The target is a C1q domain-containing protein from Bacillaceae.

Target sequence: MDYPCPQTQCFPIPEPIFLPQSAFRAVNNSFEQRVTANLPLSPVQFPDVEFDLNNEYNPVTSTFIPKQNGIYSLIASVNFGPDIISNYRVLIIIQVNGVTTVGDNDFFGDIPIGDATSVSAILPLASGDEVNVAVISSTDGVLFVNPAAIHFQAAIFPFTGITSSMTNNASRSNSFSSQKF

Starting minibinder: MKYSLDMKLPENPTEEQYEKQLKARQEVMAKFADAADEEDFDEEDQKAMFEFFTETFAIMNNYEKKLAQ

Structure prediction before any mutation:
């Protein structure tokens, strides 16, 4: 009669997988950026790093380069003011490897202080992806200096960084590919 | 589809070819922006505008890469 699990039949307790934290926040508290009507400004610059937990953000290029595969929450915002008070539109986008992935298109305003436009998304990213922000406006103006309204930030979900599912899903064509745009 | 551009970039465009394309696209985007203020600018028009816009960002990004070479 066998009693409790013999050592040869027990599974060892798996060691926990420890992955680095991944989050950053960059703002613009330095200079205005000129926007020419109907011509993209890419990338939008966020030169002032508030934190970067895994050294994944390059403030010179204003580019987030994740070091690990994962699902990321991404947020970007700009504060645009037109040269001439009029109705206008602003589109902000997040680009992954130069490809428009998400965007928000808004604002008809004749407000003298300008308007904020923001976009957020939960996106799968691969290690080495280059993520940045771009804008286009229907009128000439500037992106103001306003850290509260001008930021670029991301954080990884608490997820194993082991899955290659983002790449496999892209090659298998599914709702995941639709969500990228 | 109210506005389009019948001008395609060749393979391996020169800086001048990119600049000409972006100038032409800037003019089409201005037409979309004007049309977007009209009451008859519908959901199909918005989709066309967004698709054209997306293409224009890609062209700008490739132009910037070429300038950095």
């Amino acid at each position: 009669m066998d009693y409790p699990c013999p050592q040869t039949q027990c599974f060892p307790i798996p060691e926990p997988i420890f992955l680095p934290q991944s989050a950053f926040r960059a703002v613009n508290n330095s200079f205005e950026q000129r926007v020419t009507a109907n011509l993209p400004l890419s990338p939008v610059q966020f030169p002032d790093v508030e934190f970067d937990l895994n050294n994944e953000y390059n403030p010179v290029t204003s580019t987030f380069i994740p070091k690990q595969n994962g699902i990321y929450s991404l947020i970007a915002s700009v504060n645009f003011g037109p040269d001439i008070i009029s109705n206008y539109r602003v589109l902000i986008i997040i680009q992954v490897n130069g490809v428009t992935t998400v965007g928000d298109n808004d604002f008809f305003g004749d407000i003298p202080i300008g308007d904020a436009t923001s976009v957020s998304a939960i996106l799968p990213l691969a290690s080495g992806d280059e993520v940045n922000v771009a804008v286009i406006s229907s009128t000439d103006g500037v992106l103001f200096v306003n850290p509260a309204a001008i930021h670029f930030q991301a954080a990884i979900f608490p997820f194993t960084g082991i899955t290659s599912s983002m790449t496999n899903n892209a090659s298998r064509s599914n709702s995941f590919s639709s969500q990228k745009f | 589809m109210k506005y389009s551009l019948d001008m395609k970039l060749p393979e391996n465009p020169t800086e001048e070819q990119y600049e000409k394309q972006l100038k032409a696209r800037q003019e089409v985007m201005a037409k979309f922006a004007d049309a977007a203020d009209e009451e008859d600018f519908d959901e199909e028009d918005q989709k066309a505008m967004f698709e054209f816009f997306t293409e224009t960002f890609a062209i700008m990004n490739n132009y910037e890469k070429k300038l950095a070479q």

Each verdict on binding is computed from a predicted structure, with nothing measured.

## Leucine at 36

What does A36L, a larger side chain in the binder's first helix, do? Predicted binding is weaker. A36 rests against target R89 and hydrogen-bonds to it through the backbone. Leucine may crowd this spot, but the candidate cannot be placed reliably, so the cause is uncertain.

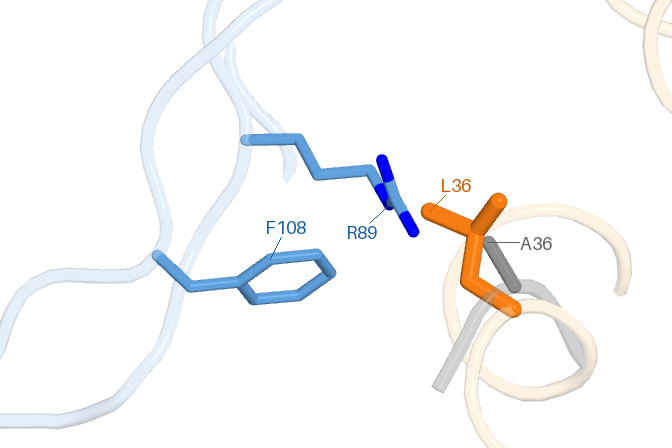
A36L overlaid on the parent's pose, with the old side chain gray, the new one orange, and target R89 and F108 blue. Throughout, dashed lines are the polar contacts of just the one model drawn; a bond that most other predictions lack is treated as absent in the text.

## Threonine at 58

How does A58T fare in the second helix? It is predicted to be damaging. A58 only grazes target G98, and the threonine candidate has no dependable pose, so the contacts do not explain the loss.

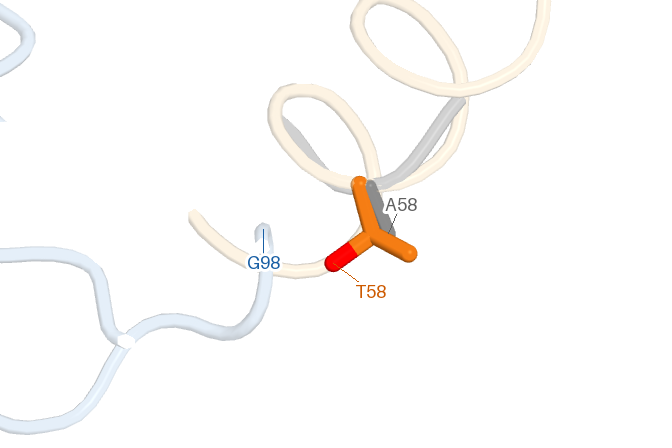
A58T beside target G98.

## Isoleucine at 54

What happens when T54I removes a hydroxyl group? Predicted binding weakens. T54 lies against target T100, whereas the position of I54 is uncertain. A small polar side chain may suit that threonine neighbour better than a larger hydrocarbon.

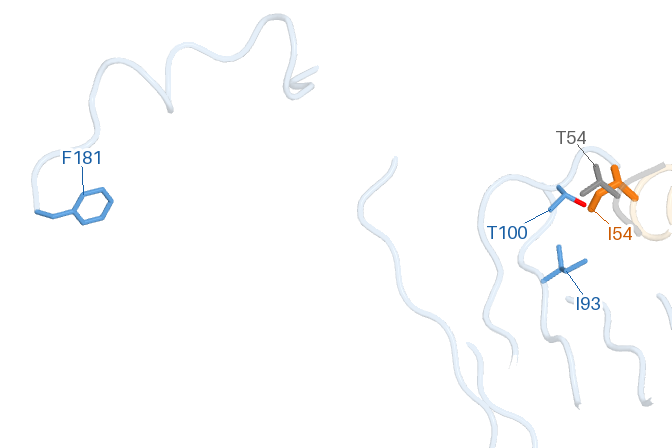
T54I with target I93, T100 and F181.

## Aspartate at 57

What comes of trading a ring for an acid with F57D? The substitution is predicted to be damaging. F57 covers target P40, L91, I93, A134, V135 and I136, and with aspartate no convincing complex emerges. This nonpolar patch probably offers a charge nothing in return for the water it must shed.

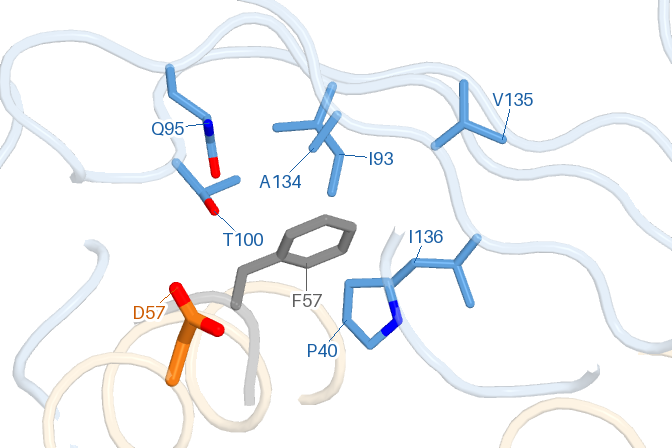
F57D with target P40, I93, A134 and I136.

## Lysine at 61

Does N61K change the picture? Binding is predicted to be weaker. N61 hydrogen-bonds to target S42, Q95 and the backbone of G98. Lysine is longer and its side chain cannot accept hydrogen bonds, so it may fit poorly, though its contacts are unresolved.

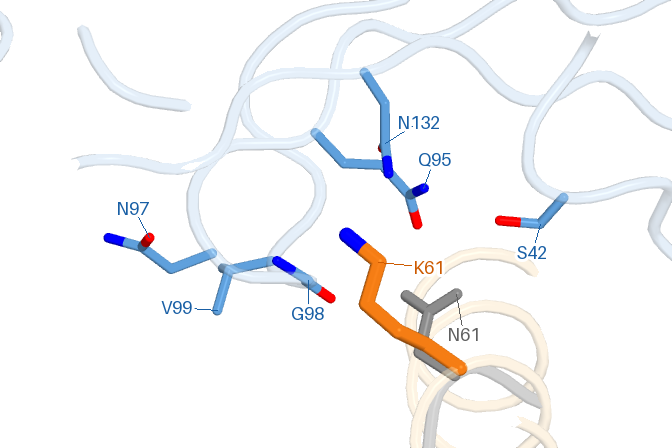
N61K overlaid on the parent's pose, near target S42, Q95 and G98.

## Glutamate at 36

What about A36E, which puts an acid near target R89? It is predicted to be damaging. Alanine's contact and backbone hydrogen bond with R89 give way to an uncertain pose. Since leucine also loses here, size may matter more than charge. The starting design remains the parent.

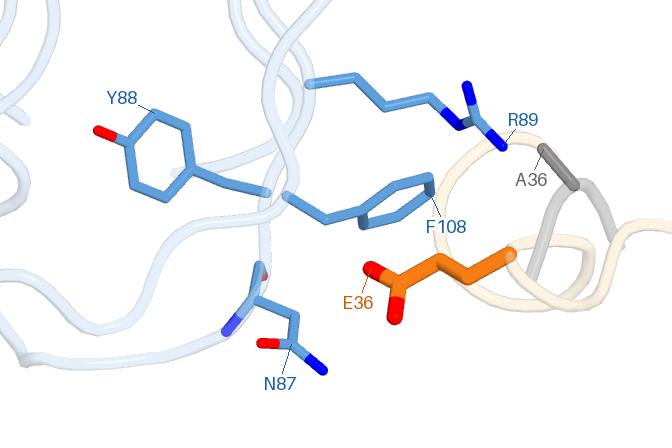
A36E overlaid on the parent's pose, near target N87, Y88, R89 and F108.

## Isoleucine at 57

How does the smaller, still nonpolar F57I compare? Predicted binding is stronger, and this candidate becomes the parent. I57 touches only target P40 and S42, giving up most of the ring's patch. Elsewhere, binder M29, F50 and F53 gain contacts with target P40, T100 and I93, respectively.

Binder A36 loses its hydrogen bond to target R89, and binder N61 loses those to target S42 and Q95. The helices may be resettling so that the new packing outweighs these bonds.

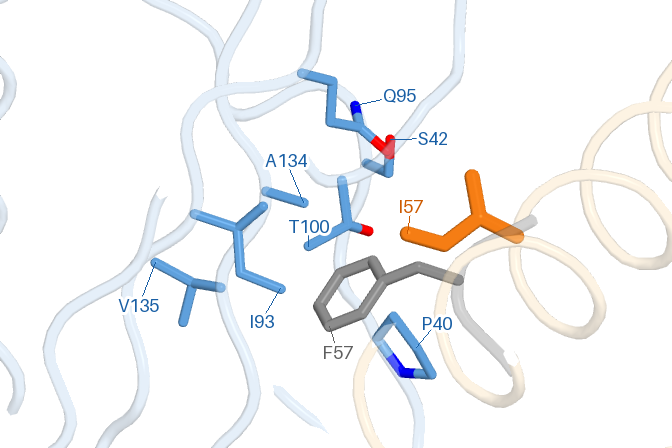
F57I with target P40, S42 and I93.

## Arginine at 26

What does Q26R bring to the first helix? Predicted binding is about the same, and the parent stays. Arginine keeps glutamine's hydrogen bond to the backbone of target A37 and lies along N38 and L39, where glutamine meets N38. Binder M29, meanwhile, loses touch with target I136.

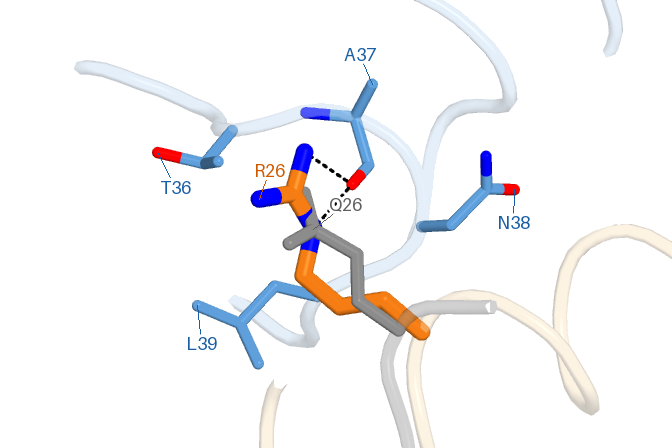
Q26R with target T36, A37, N38 and L39.

## Isoleucine at 53

What follows when F53I removes another ring from the second helix? Predicted binding is far stronger, and the substitution is carried forward. F53 contacts target L91, I93 and I136; isoleucine keeps the latter two, while binder M29 leaves target P40. The contacts alone do not explain so large a gain, but a compact branched side chain may sit more comfortably on these strands.

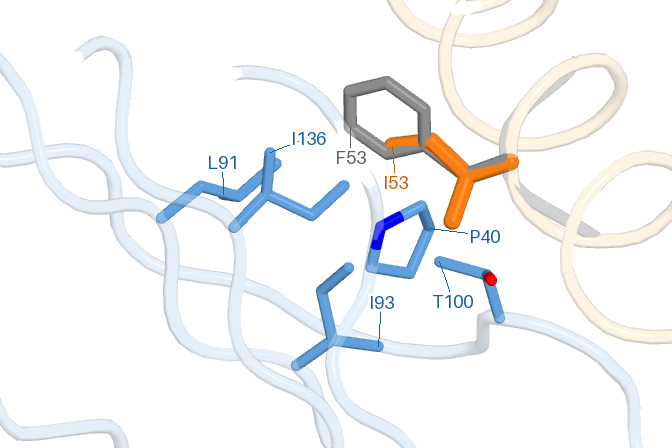
F53I with target L91, I93 and I136.

## Alanine at 37

How much does D37A, in the binder's loop, matter? It is predicted to be tolerated, without displacing the parent. D37 forms a salt bridge with target R89, which alanine hardly reaches. Charge pairs near solvent often contribute little because water competes for both partners, and that may apply here.

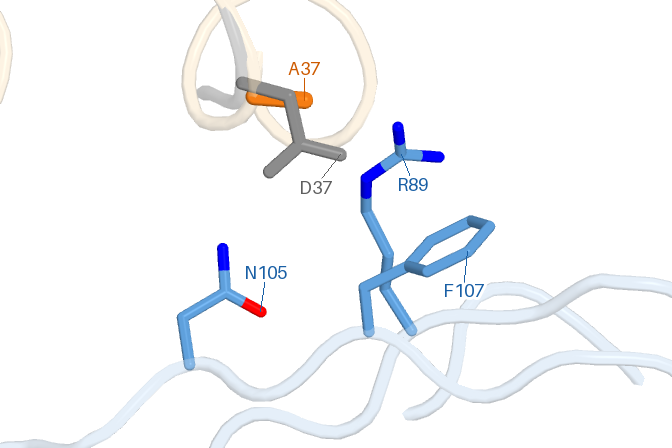
D37A with target R89, N105 and F107.

## Tyrosine at 50

What is the effect of adding a hydroxyl through F50Y? Predicted binding hardly moves, so F50 stays. Both rings lie on target T100 and V102. Tyrosine adds a hydrogen bond to the backbone of target G103, but binder D34 loses its salt bridge with target R89, and the effects may cancel.

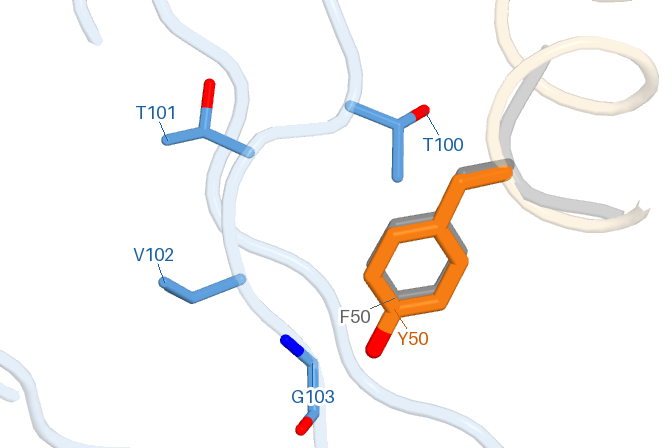
F50Y with target T100, T101, V102 and G103.

## Valine at 53

Where does trimming a carbon with I53V lead? The substitution is predicted to be tolerated, and the parent is retained. Valine keeps isoleucine's contact with target I136 but not I93, and the bridge from binder D34 to target R89 disappears. Either branched side chain seems adequate.

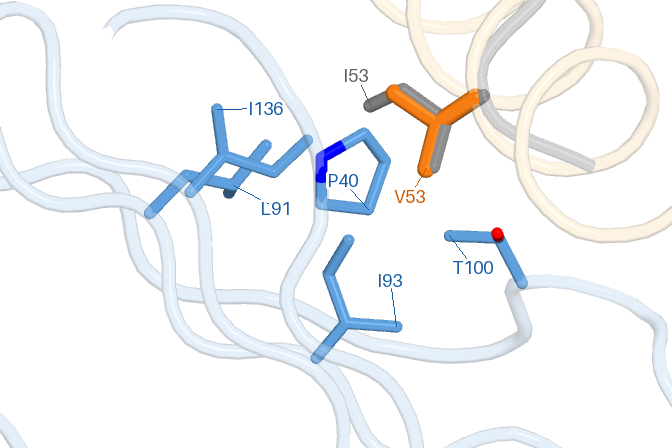
I53V with target L91, I93 and I136.

## Phenylalanine at 26

How does the aromatic substitution Q26F perform? Predicted binding is far weaker. In this parent, Q26 hydrogen-bonds to the backbone of target A37 and touches N38 and L39; with phenylalanine, the binder has no trustworthy placement. Long, flexible arginine is accepted here, which suggests that a rigid nonpolar ring fits this target loop badly.

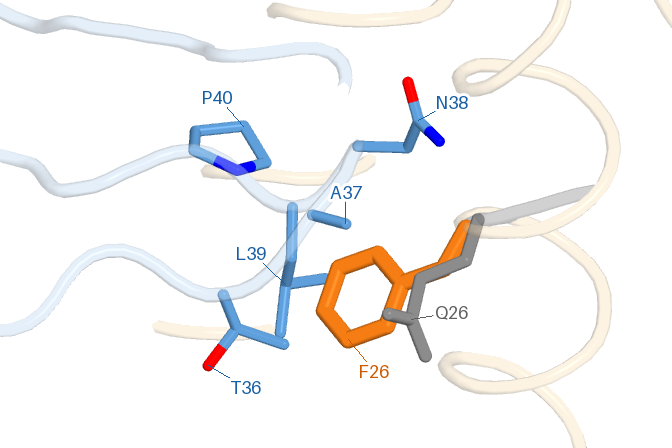
Q26F overlaid on the parent's pose, near target A37, N38 and L39.

## Threonine at 26

And the short, polar Q26T? Predicted binding is essentially unchanged, so Q26 stays. Threonine still meets target N38 and L39 but lacks the hydrogen bond to A37. That bond therefore looks dispensable, and its loss alone is unlikely to explain the phenylalanine result.

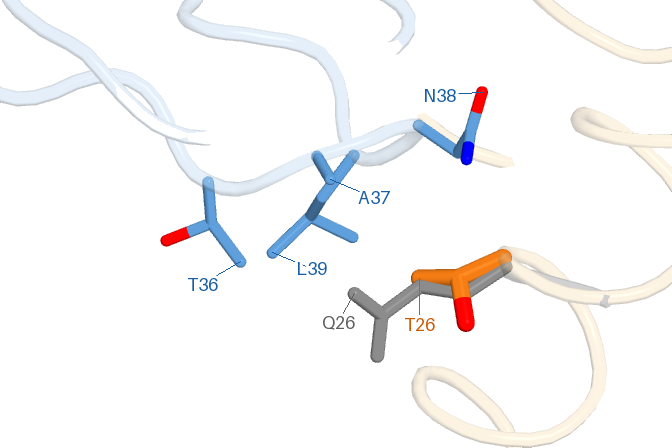
Q26T with target T36, A37, N38 and L39.

## Glutamine at 60

What happens when M60Q introduces an amide? It is predicted to be tolerated, though it is not carried forward. Methionine's packing against target L39 and P40 is replaced by a hydrogen bond to the P40 backbone, and binder L22 also parts from L39. The exchange appears roughly even.

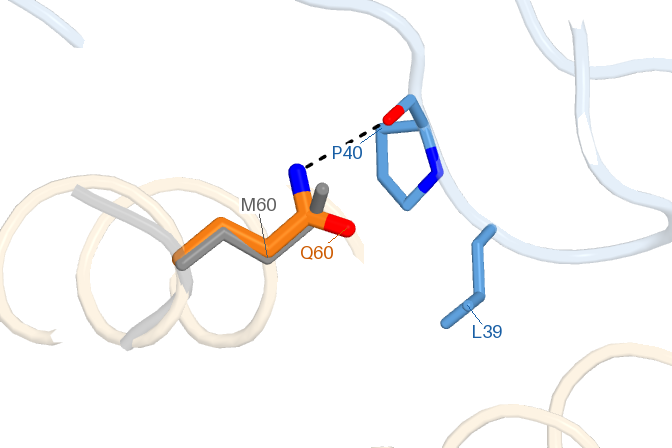
M60Q with target L39 and P40.

## Methionine at 33

What does lengthening a first-helix side chain with A33M do? It is predicted to be advantageous, giving a new parent. A33 offers only a backbone hydrogen bond to target R89. Methionine keeps it and extends across target R89, L91, I136 and S137. Covering this surface plausibly outweighs the loss of binder D34's salt bridge to R89.

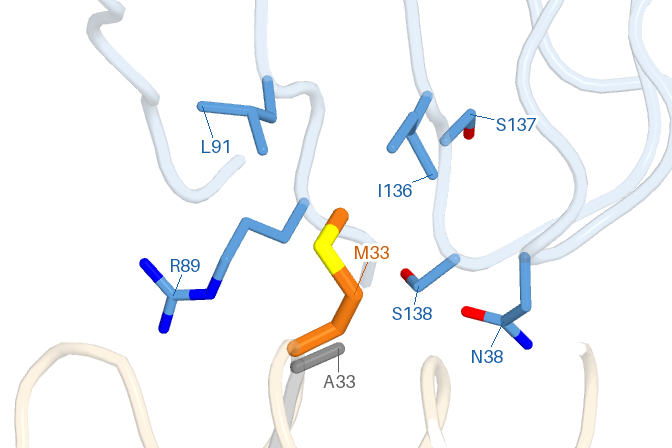
A33M with target R89, L91, I136 and S137.

## Phenylalanine at 53

With M33 in place, how does the reversal I53F fare? Predicted binding is weaker, so I53 stays. The ring adds target L91 to isoleucine's I93 and I136, and binder M29 regains target P40, but binder L22 and M60 both lose target L39. Bulk here may shift the helices at the expense of contacts farther away.

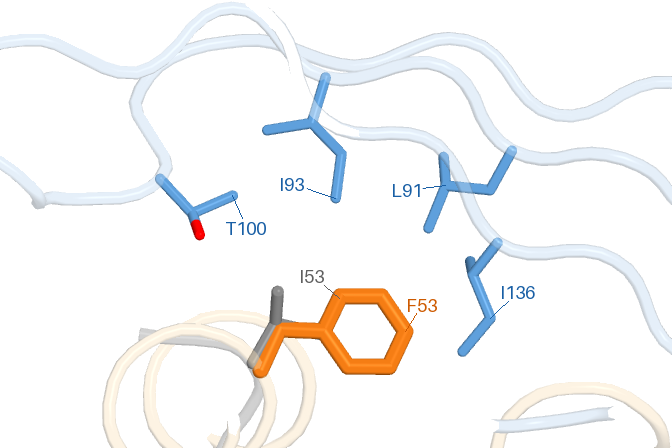
I53F with target L91, I93, T100 and I136.

## Tryptophan at 33

Does the bulkier M33W make a difference? Predicted binding stays about level, and M33 is kept. Tryptophan covers the same target residues, adds S138, and hydrogen-bonds to N38 instead of R89. However, binder I53 loses target I136 and binder M60 loses target L39, possibly offsetting the extra coverage.

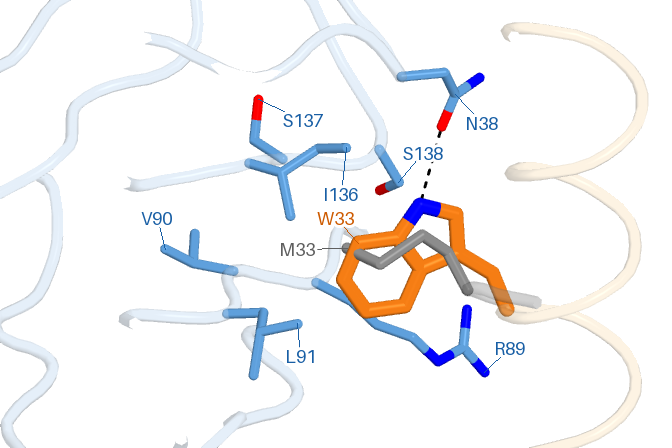
M33W with target N38, R89, L91, I136 and S138.

## What the predictions favor

The best candidate is F57I+F53I+A33M, with predicted binding far stronger than the starting design's and a confidently modelled interface.

Its sequence: MKYSLDMKLPENPTEEQYEKQLKARQEVMAKFMDAADEEDFDEEDQKAMFEFITETIAIMNNYEKKLAQ

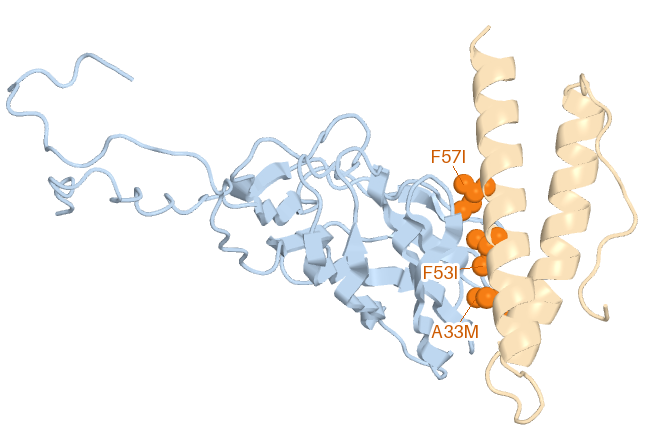
The whole complex, with the target pale blue, the binder pale orange and the side chains of F57I+F53I+A33M as orange spheres.

The predictions favor well-fitted nonpolar side chains over the target's L91, I93 and I136 strand surface and nearby P40. On the binder, that means isoleucine or valine at 53, isoleucine at 57, and a longer reach at 33, where methionine and tryptophan do similarly well. Binder M29, M49 and T56 complete this cover, while F50 lies along target T100 to V102.

Around this core, binder T54 hydrogen-bonds to target T100, and binder L22, Q26, A30 and M60 line the target's A37 to P40 loop. Position 26 accepts polar side chains of varied length, and 60 accepts glutamine. Individual polar contacts seem to matter less than overall fit: removing binder D37's salt bridge or adding a hydrogen bond at 50 leaves predicted binding much the same.

The predictions argue against phenylalanine at binder positions 53, 57 and especially 26, and against aspartate at 57. A36L, A36E, T54I, A58T and N61K are also disfavored, although that evidence comes only from the starting design.